Engineer: The target is SirA, the sporulation inhibitor of replication protein from a Mollicutes bacterium: MRVYYVFVVNDFFASFYNSKPSSLYKIFEQIYNLNKNDIVLGYRIFEQIAIPFNKTNVNEYIYNRHCMELSYSRNVNVHTIKNLYFDEISKLTVYNSHIKIKTNINYPTFIDSLRNFEKNIFVCDFINKDYFWLDKIKKETLV

The starting antibody Fv, numbered sequentially along each chain, is: VH: DVQLQESGPSLVKPSQTLSLTCSVTGDSITRGSWSWIRKFPGNRLEYMGYVSERGRANYNPSLKSRISITRDTSKNQYYLDLNSVTTEDTATYYCANSARLYWGQGTLVTVSA VL: DIVLTQSPATLSVTPGNSVSLSCRASQSNIFGAHWYQQKSHESPRLLIKADNVRVSGIPSRFSGSGSGTDFTLSINSVETEDFGMYFCQQFDTVGFTFGGGTKLEIK

Predicted structure:
């Protein structure tokens, strides 16, 4: 089971880190690992780096891309794909600061769906220490 | 080609507000982030803040109580307002784009009685 | 509240020789270091971003290295056009900070 955290990096910081994603990953990893006493510090760092999601826009974007698929369902900010033919079970939750995708496969359908939503989408798997810019992942890698 | 040009007064009295304009040609200020940076006598640089692609301003905390960065997309301009200036605010003020690839020429602002 | 200390304050070099400019952060920071050049009568320009990534159009004689608290800008075979001020910069949790600069001058 993998958990992906999806962020939109503002154009300012993206211009500094676009060709060195490892440095950007370490910044997000620091925020992820902050203890509860440092929550205000975490928000201050995050606000400098990332753009918060408009939950209405993101939820509608995902819905419109998947609403005709039998494997798809939605509950407010939570989107689910349960595709028994391809053995995919994925849950996408929209937060203000990030999108969280929990999945049983390495590259879930929802990751591909987000490809054209925004520029500078950065994806982190903090458990496996994996990260990438979404627009730099090849289609063949996704399948 | 993208060009940035600072404009505003060269002399400001203490306690007044320093107001500068950056005029941008060759690109839209709705694309990318747009910054203000100043250089003090003695060659020390200070990053003041920026206005983001979505119009949100972000400030250096040392200036947060006194600084405002705004924009007018119809004029393709963005602005610096620095309140309650002192002689320590005497500096050359630069506007620059998000990647720092395009800088204005800088404008010297002297704060003096 | 990161302080960036650049050394030396002034570096005299004969064109054709190589130099290294040092930047030390007062505490470890994962944002990395960025390097700016300001020649006489010119606006500053970004040379190196994210420790070691050269900005497009910057000559290959410029390179960056380092991590943690210690960062270096190297210039191989200094040319007469390279003289001027060099600044390191970091983003931090409370804002942005520049080092005090190193003046590169002809020996």
């Amino acid at each position: 089971m993998r958990v992906y955290y999806v962020f939109v990096v503002n154009d300012f910081f993206a211009s500094f880190y676009n060709s060195k994603p490892s440095s950007l990953y370490k910044i997000f990893e620091q925020i992820y690992n902050l203890n509860k006493n440092d929550i205000v510090l975490g928000y201050r760092i995050f606000e400098q780096i990332a753009i918060p999601f408009n939950k209405t826009n993101v939820n509608e974007y995902i819905y419109n891309r998947h609403c005709m698929e039998l494997s798809y369902s939605r509950n407010v900010n939570v989107h689910t794909i349960k595709n028994l033919y391809f053995d995919e079970i994925s849950k996408l939750t929209v937060y203000n600061s990030h999108i969280k995708i929990k999945t049983n496969i390495n590259y879930p359908t929802f990751i591909d769906s987000l490809r054209n939503f925004e520029k500078n989408i950065f994806v982190c798997d903090f458990i496996n220490k994996d990260y990438f810019w979404l627009d730099k992942i090849k289609k063949e890698t996704l399948v | 080609d993208v060009q940035l040009q600072e404009s505003g007064p060269s002399l400001v009295k203490p306690s007044q507000t320093l107001s500068l304009t950056c005029s941008v040609t060759g690109d839209s200020i709705t694309r990318g982030s747009w910054s203000w940076i100043r250089k003090f006598p003695g060659n020390r640089l200070e990053y003041m803040g920026y206005v983001s692609e979505r119009g949100r301003a972000n400030y250096n905390p040392s200036l947060k109580s006194r600084i405002s960065i705004t924009r007018d997309t119809s004029k393709n301009q963005y602005y610096l307002d620095l309140n309650s200036v002192t002689t320590e605010d005497t500096a050359t003020y630069y506007c620059a784009n998000s990647a720092r690839l395009y800088w204005g020429q800088g404008t010297l602002v002297t704060v003096s009685a | 509240d990161i302080v960036l200390t650049q050394s030396p304050a002034t570096l005299s070099v004969t064109p054709g020789n190589s130099v290294s400019l040092s930047c030390r952060a007062s505490q470890s920071n994962i944002f990395g270091a960025h390097w700016y050049q300001q020649k006489s009568h010119e606006s500053p320009r970004l040379l190196i971003k994210a420790d070691n990534v050269r900005v497009s159009g910057i000559p290959s004689r410029f390179s960056g290295s380092g991590s943690g608290t210690d960062f270096t800008l190297s210039i191989n075979s200094v040319e007469t056009e390279d003289f001027g001020m060099y600044f390191c910069q970091q983003f931090d949790t409370v804002g942005f900070t520049f080092g005090g600069g190193t003046k590169l001058e002809i020996k």

Analyst: All structures and binding effects here are computed and would need experiments to confirm them.

Engineer: In the first round, do VH R100W and VL N52D compromise recognition of the target?

Analyst: No, predicted recognition improves, and the pair becomes the baseline. In CDR-H3, R100 has no stable contact, whereas tryptophan lies against the target's helical F12 and F16. In CDR-L2, N52 only grazes the target's K20, whereas aspartate forms a salt bridge with it. Some neighbouring contacts come and go, and either the aromatic packing or the charge pairing could explain the gain.

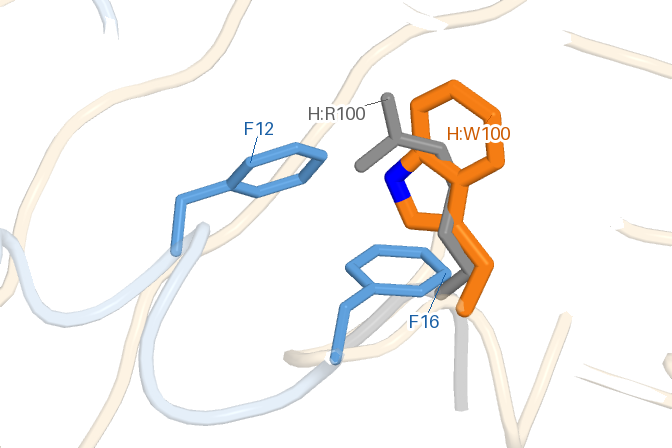
VH R100W beside target F12 and F16, with the old side chain gray, the new one orange and target residues blue. The close-ups each come from a single predicted structure, whose polar contacts are dashed; only those that persist from model to model count as bonds in the text.

Engineer: If we introduce VH R54Y, should we expect the binder to improve?

Analyst: No, expect a decline, so arginine stays. Both side chains at this CDR-H2 position rest on the target's I51, but only arginine forms a salt bridge with its E118. A new hydrogen bond from VH S98 to target D11 apparently cannot compensate.

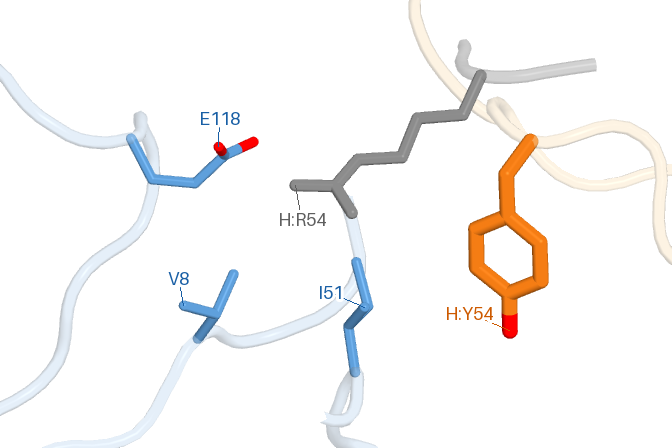
VH R54Y with target I51 and E118.

Engineer: How does VL T93Y alter recognition?

Analyst: Predicted recognition is essentially unchanged, and the baseline stands. In CDR-L3, threonine touches the target's L41 and I45 and makes a backbone hydrogen bond to Q48. Tyrosine preserves these and also reaches R44, without evident benefit.

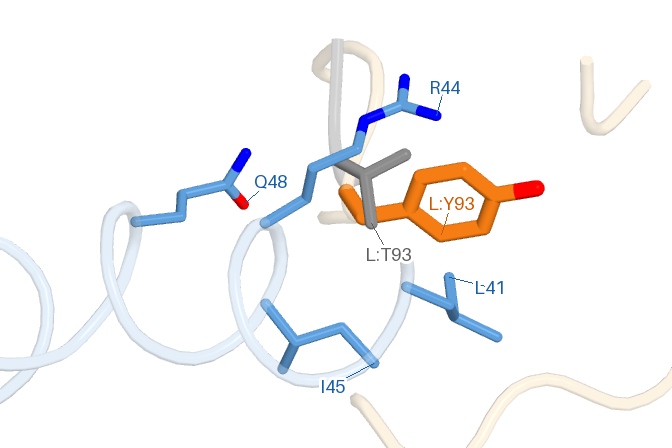
VL T93Y with target L41, R44, I45 and Q48.

Engineer: Do VH E53R and VL I30F push affinity up or down?

Analyst: Far down, by prediction, so the pair is discarded. In the baseline, CDR-H2's E53 forms a salt bridge with the target's K119, and CDR-L1's I30 sits against its I27 and Q30. The variant has no reliable modelled placement. Arginine might repel K119, but this round cannot separate the edits.

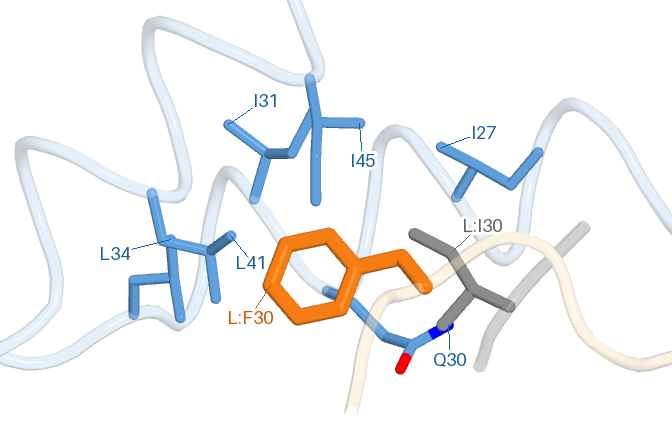
VL I30F near target I27, Q30 and I45.

Engineer: Would you keep or drop a variant with VL I30F and VL T93Y?

Analyst: Keep it as the new baseline; predicted binding improves. F30 trades the target's I27 for K26 while retaining Q30. Y93 holds L41 and I45 but loses the backbone bond to Q48. VL H34 gains packing and a hydrogen bond with target Y17, while VL K49 loses its bond to target S15.

Since T93Y alone is neutral, the gain probably comes from F30 or the two rings together. That also makes E53R the likelier problem in the previous round.

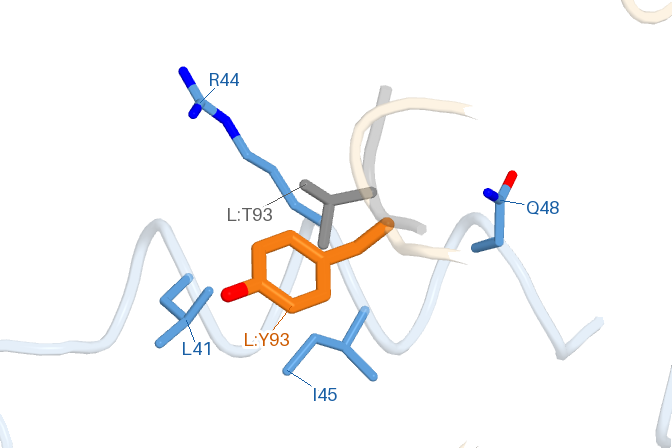
VL T93Y among target L41, R44, I45 and Q48.

Engineer: What happens to affinity with VH W100F and VL D51W?

Analyst: Predicted affinity falls sharply, and neither edit is carried forward. W100 covers the target's F12 and F16, and D51 in CDR-L2 pairs with its K20. A smaller ring might cover less, and tryptophan cannot supply aspartate's charge, but the variant's position is too uncertain to show its contacts.

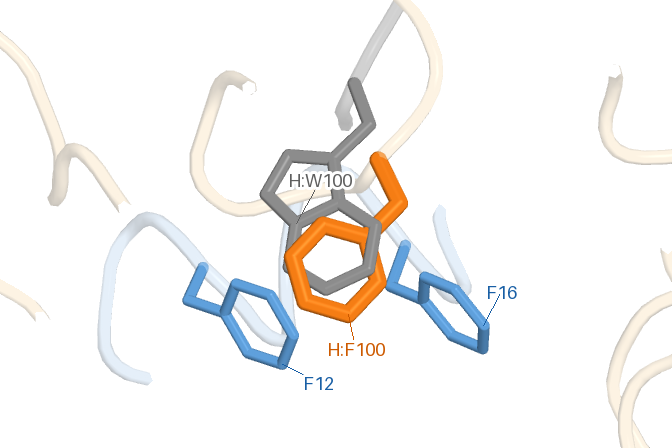
VH W100F with target F12 and F16.

Engineer: Do VL F30I and VL D51N compromise recognition?

Analyst: Yes, severely in the prediction, so the baseline holds. Isoleucine returns from the target's K26 to I27, and neutral asparagine merely brushes K20, losing the salt bridge. VL H34 lets go of target Y17 and VH W100 of target F16, although VL K49 regains its bond. Both undoing the earlier edit and removing the charge may contribute.

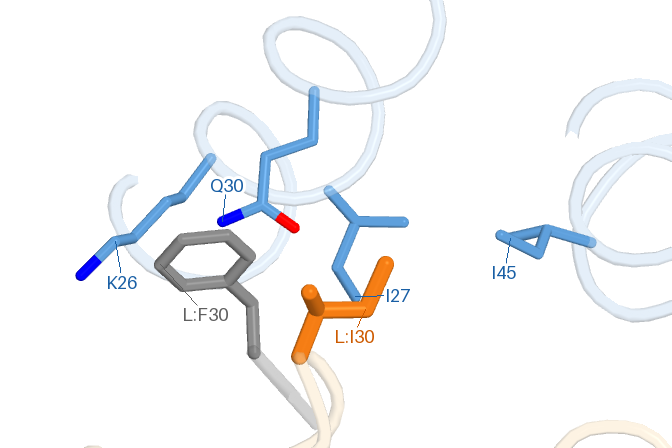
VL F30I with target K26, I27, Q30 and I45.

Engineer: Should we expect an improvement from VH A99V with VL D52E?

Analyst: No, expect a steep decline; we retain A99 and D52. The CDR-H3 alanine rests against the target's S15, and the aspartate pairs with its K20. No dependable complex emerges for the variant. Branched valine may crowd the helix, or the longer glutamate may fit poorly despite keeping the charge.

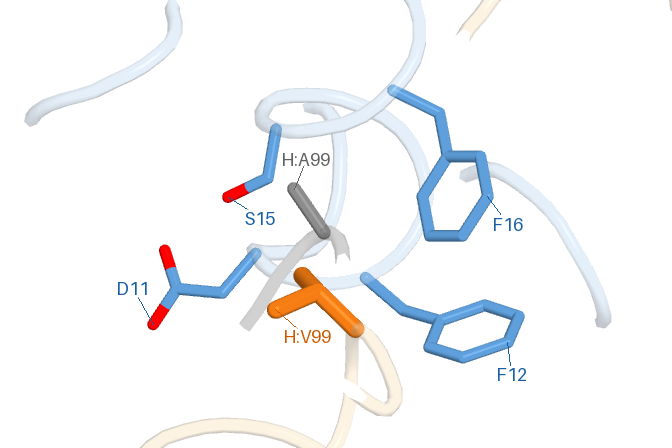
VH A99V near target D11, F12, S15 and F16.

Engineer: How does VH A99G change recognition?

Analyst: Modelled recognition improves, making this the baseline. Glycine gives up alanine's packing and only skims the target's S15 and F16. However, VH S98 gains a hydrogen bond to S15, and VL K49 recovers its bond to that residue's backbone. Removing the methyl group plausibly lets these neighbours settle against the helix.

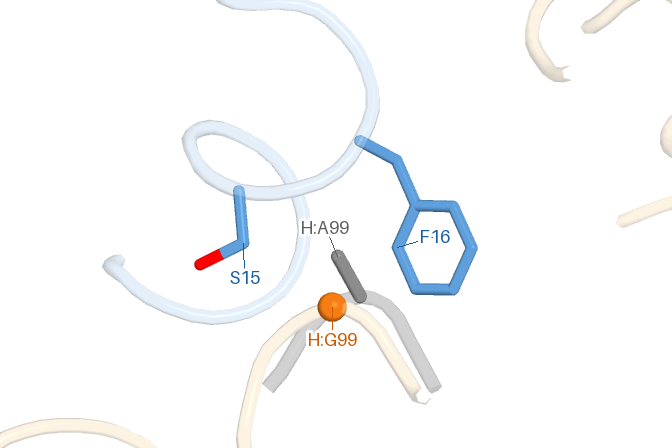
VH A99G with target S15 and F16.

Engineer: Which way do VH S52H and VL F91L move affinity?

Analyst: A long way down, as computed, so both are left out. S52 in CDR-H2 lightly touches the target's D11, while F91 in CDR-L3 nestles among its F12, F13, F16 and Y17. The variant cannot be placed with confidence. Leucine may fill that aromatic cluster poorly, or histidine may be too bulky beside D11.

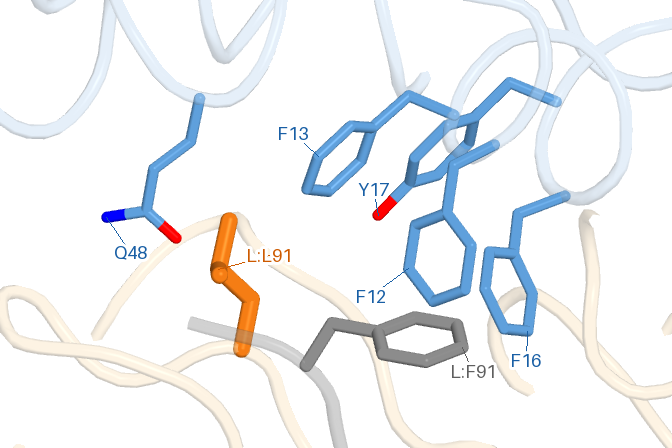
VL F91L among target F12, F13, F16 and Y17.

Engineer: Would you keep VH G99W or drop it?

Analyst: Drop it; predicted binding suffers badly. Glycine lies just off the target's S15 and F16, and with tryptophan there is no trustworthy binding arrangement. Given that glycine also beats alanine, the likely reason is lack of room, although the loop may also need glycine's backbone freedom.

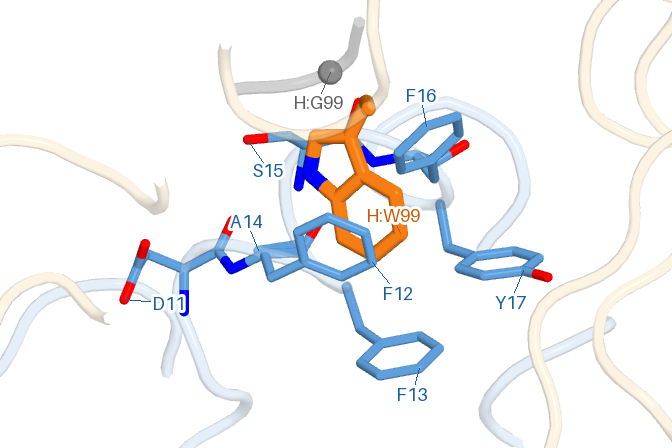
VH G99W laid onto the earlier design's pose, near target F12, S15 and F16.

Engineer: What do VH E53S and VH G99Y do to affinity?

Analyst: Computed affinity drops steeply, and the baseline is unchanged. Serine cannot make E53's salt bridge with the target's K119, and tyrosine puts another large ring beside its S15 and F16. The variant's contacts are unresolved, but crowding at 99 would fit the tryptophan result.

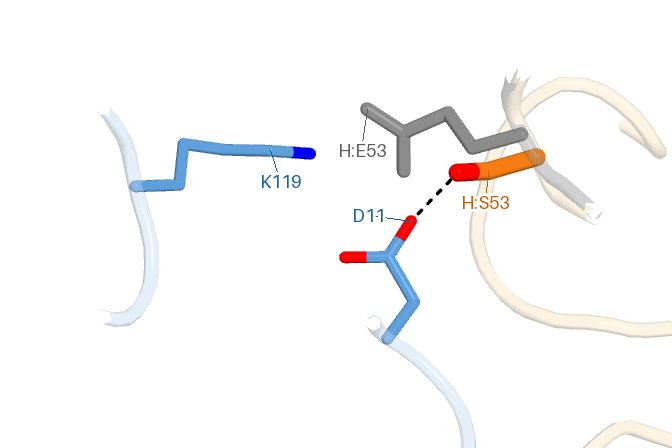
VH E53S with target D11 and K119.

Engineer: Do VH E53A and VH N58S compromise recognition?

Analyst: Yes, predicted recognition is much weaker, so neither is adopted. Alanine relieves E53's closeness to the like-charged target D11 and makes a backbone hydrogen bond there, but loses the K119 salt bridge. At 58, also in CDR-H2, serine loses a faint contact with target Q48. Hydrogen bonds from VH S33 to target D11 and VL H34 to target Y17 also disappear. The salt bridge may outweigh the repulsion, though N58S could share the cost.

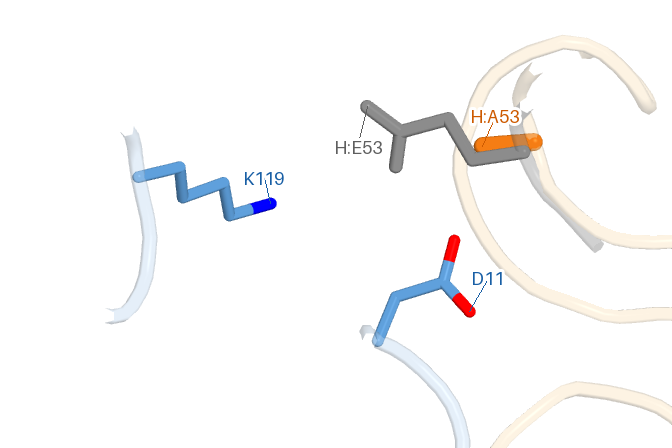
VH E53A with target D11 and K119.

Engineer: If we introduce VH E53Y and VH R54Y, should the binder improve?

Analyst: No, expect a large decline; the charged residues stay. The tyrosines still lean on the target's D11 and I51, but the salt bridges to K119 and E118 both vanish, as does the bond from VH S98 to target S15. Packing seems a poor substitute for complementary charges here.

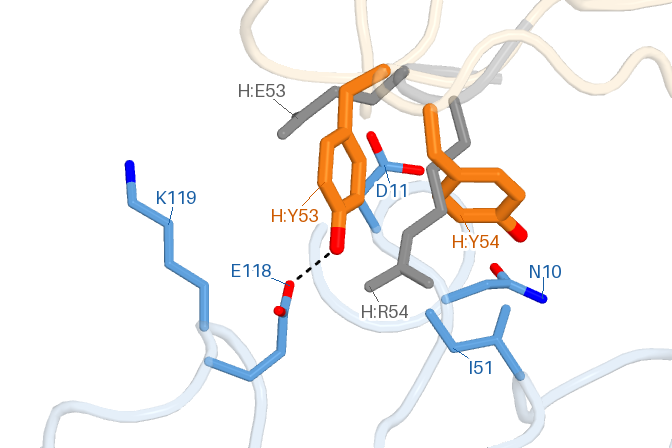
VH E53Y and R54Y with target D11, I51, E118 and K119.

Engineer: How do VH S52A and VL K49L affect recognition?

Analyst: Predicted recognition worsens greatly, so the baseline stays. K49, a framework residue, lies along the target's F16 and donates a hydrogen bond to the S15 backbone, which leucine's side chain cannot do. Alanine removes S52's hydroxyl near target D11. With no credible placement for the variant, either loss could matter.

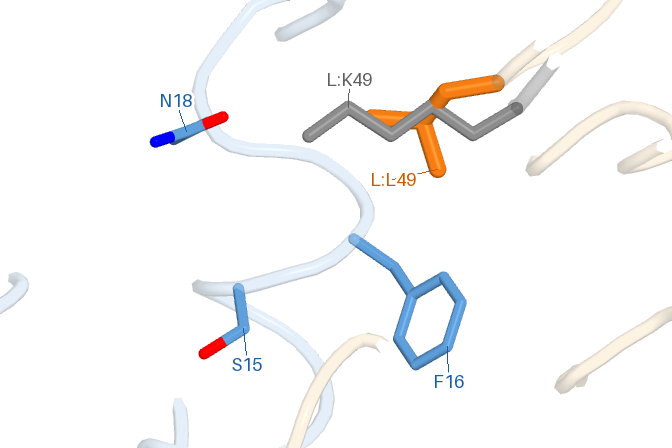
VL K49L laid onto the earlier design's pose, near target S15, F16 and N18.

Engineer: Which design is best overall?

Analyst: The one carrying VH A99G and R100W with VL I30F, N52D and T93Y. It is predicted to bind far better than the start, with a confidently modelled interface.

Its sequence is: VH: DVQLQESGPSLVKPSQTLSLTCSVTGDSITRGSWSWIRKFPGNRLEYMGYVSERGRANYNPSLKSRISITRDTSKNQYYLDLNSVTTEDTATYYCANSGWLYWGQGTLVTVSA VL: DIVLTQSPATLSVTPGNSVSLSCRASQSNFFGAHWYQQKSHESPRLLIKADDVRVSGIPSRFSGSGSGTDFTLSINSVETEDFGMYFCQQFDYVGFTFGGGTKLEIK

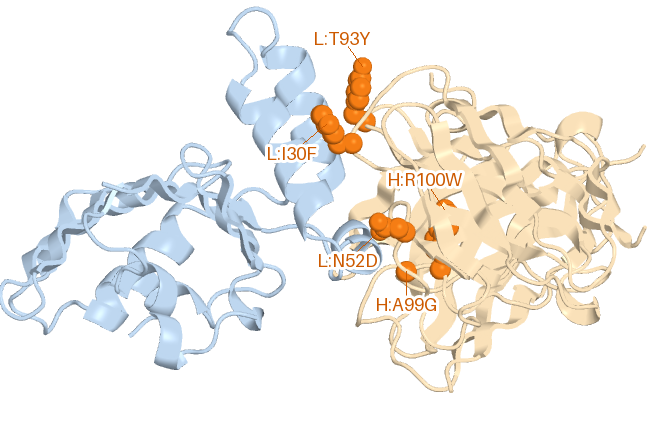
The whole final complex, with the target pale blue, the binder pale orange and side chains that differ from the start as orange spheres.

Engineer: What does this target want from a binder?

Analyst: The predictions favor aromatic side chains around its F12, F13, F16 and Y17, supplied by VH Y50 and W100 and VL F31, H34, F91 and F96. They also favor VL F30 together with Y93, lying against the target's K26 and Q30 and its L41, R44 and I45, respectively.

Around that core, they favor matched charges: VH E53 for target K119, VH R54 for target E118, and VL D51 and D52 for target K20. At the target's S15, glycine at VH 99 does best, with VH S98 and VL K49 providing hydrogen bonds.

They argue against bulk at VH 99, against trading salt bridges for packing, and, more tentatively, against shrinking the central aromatic rings. Only VH 54, VH 99 and VL 93 are edited on their own, so the other preferences rest on paired edits and modelled contacts.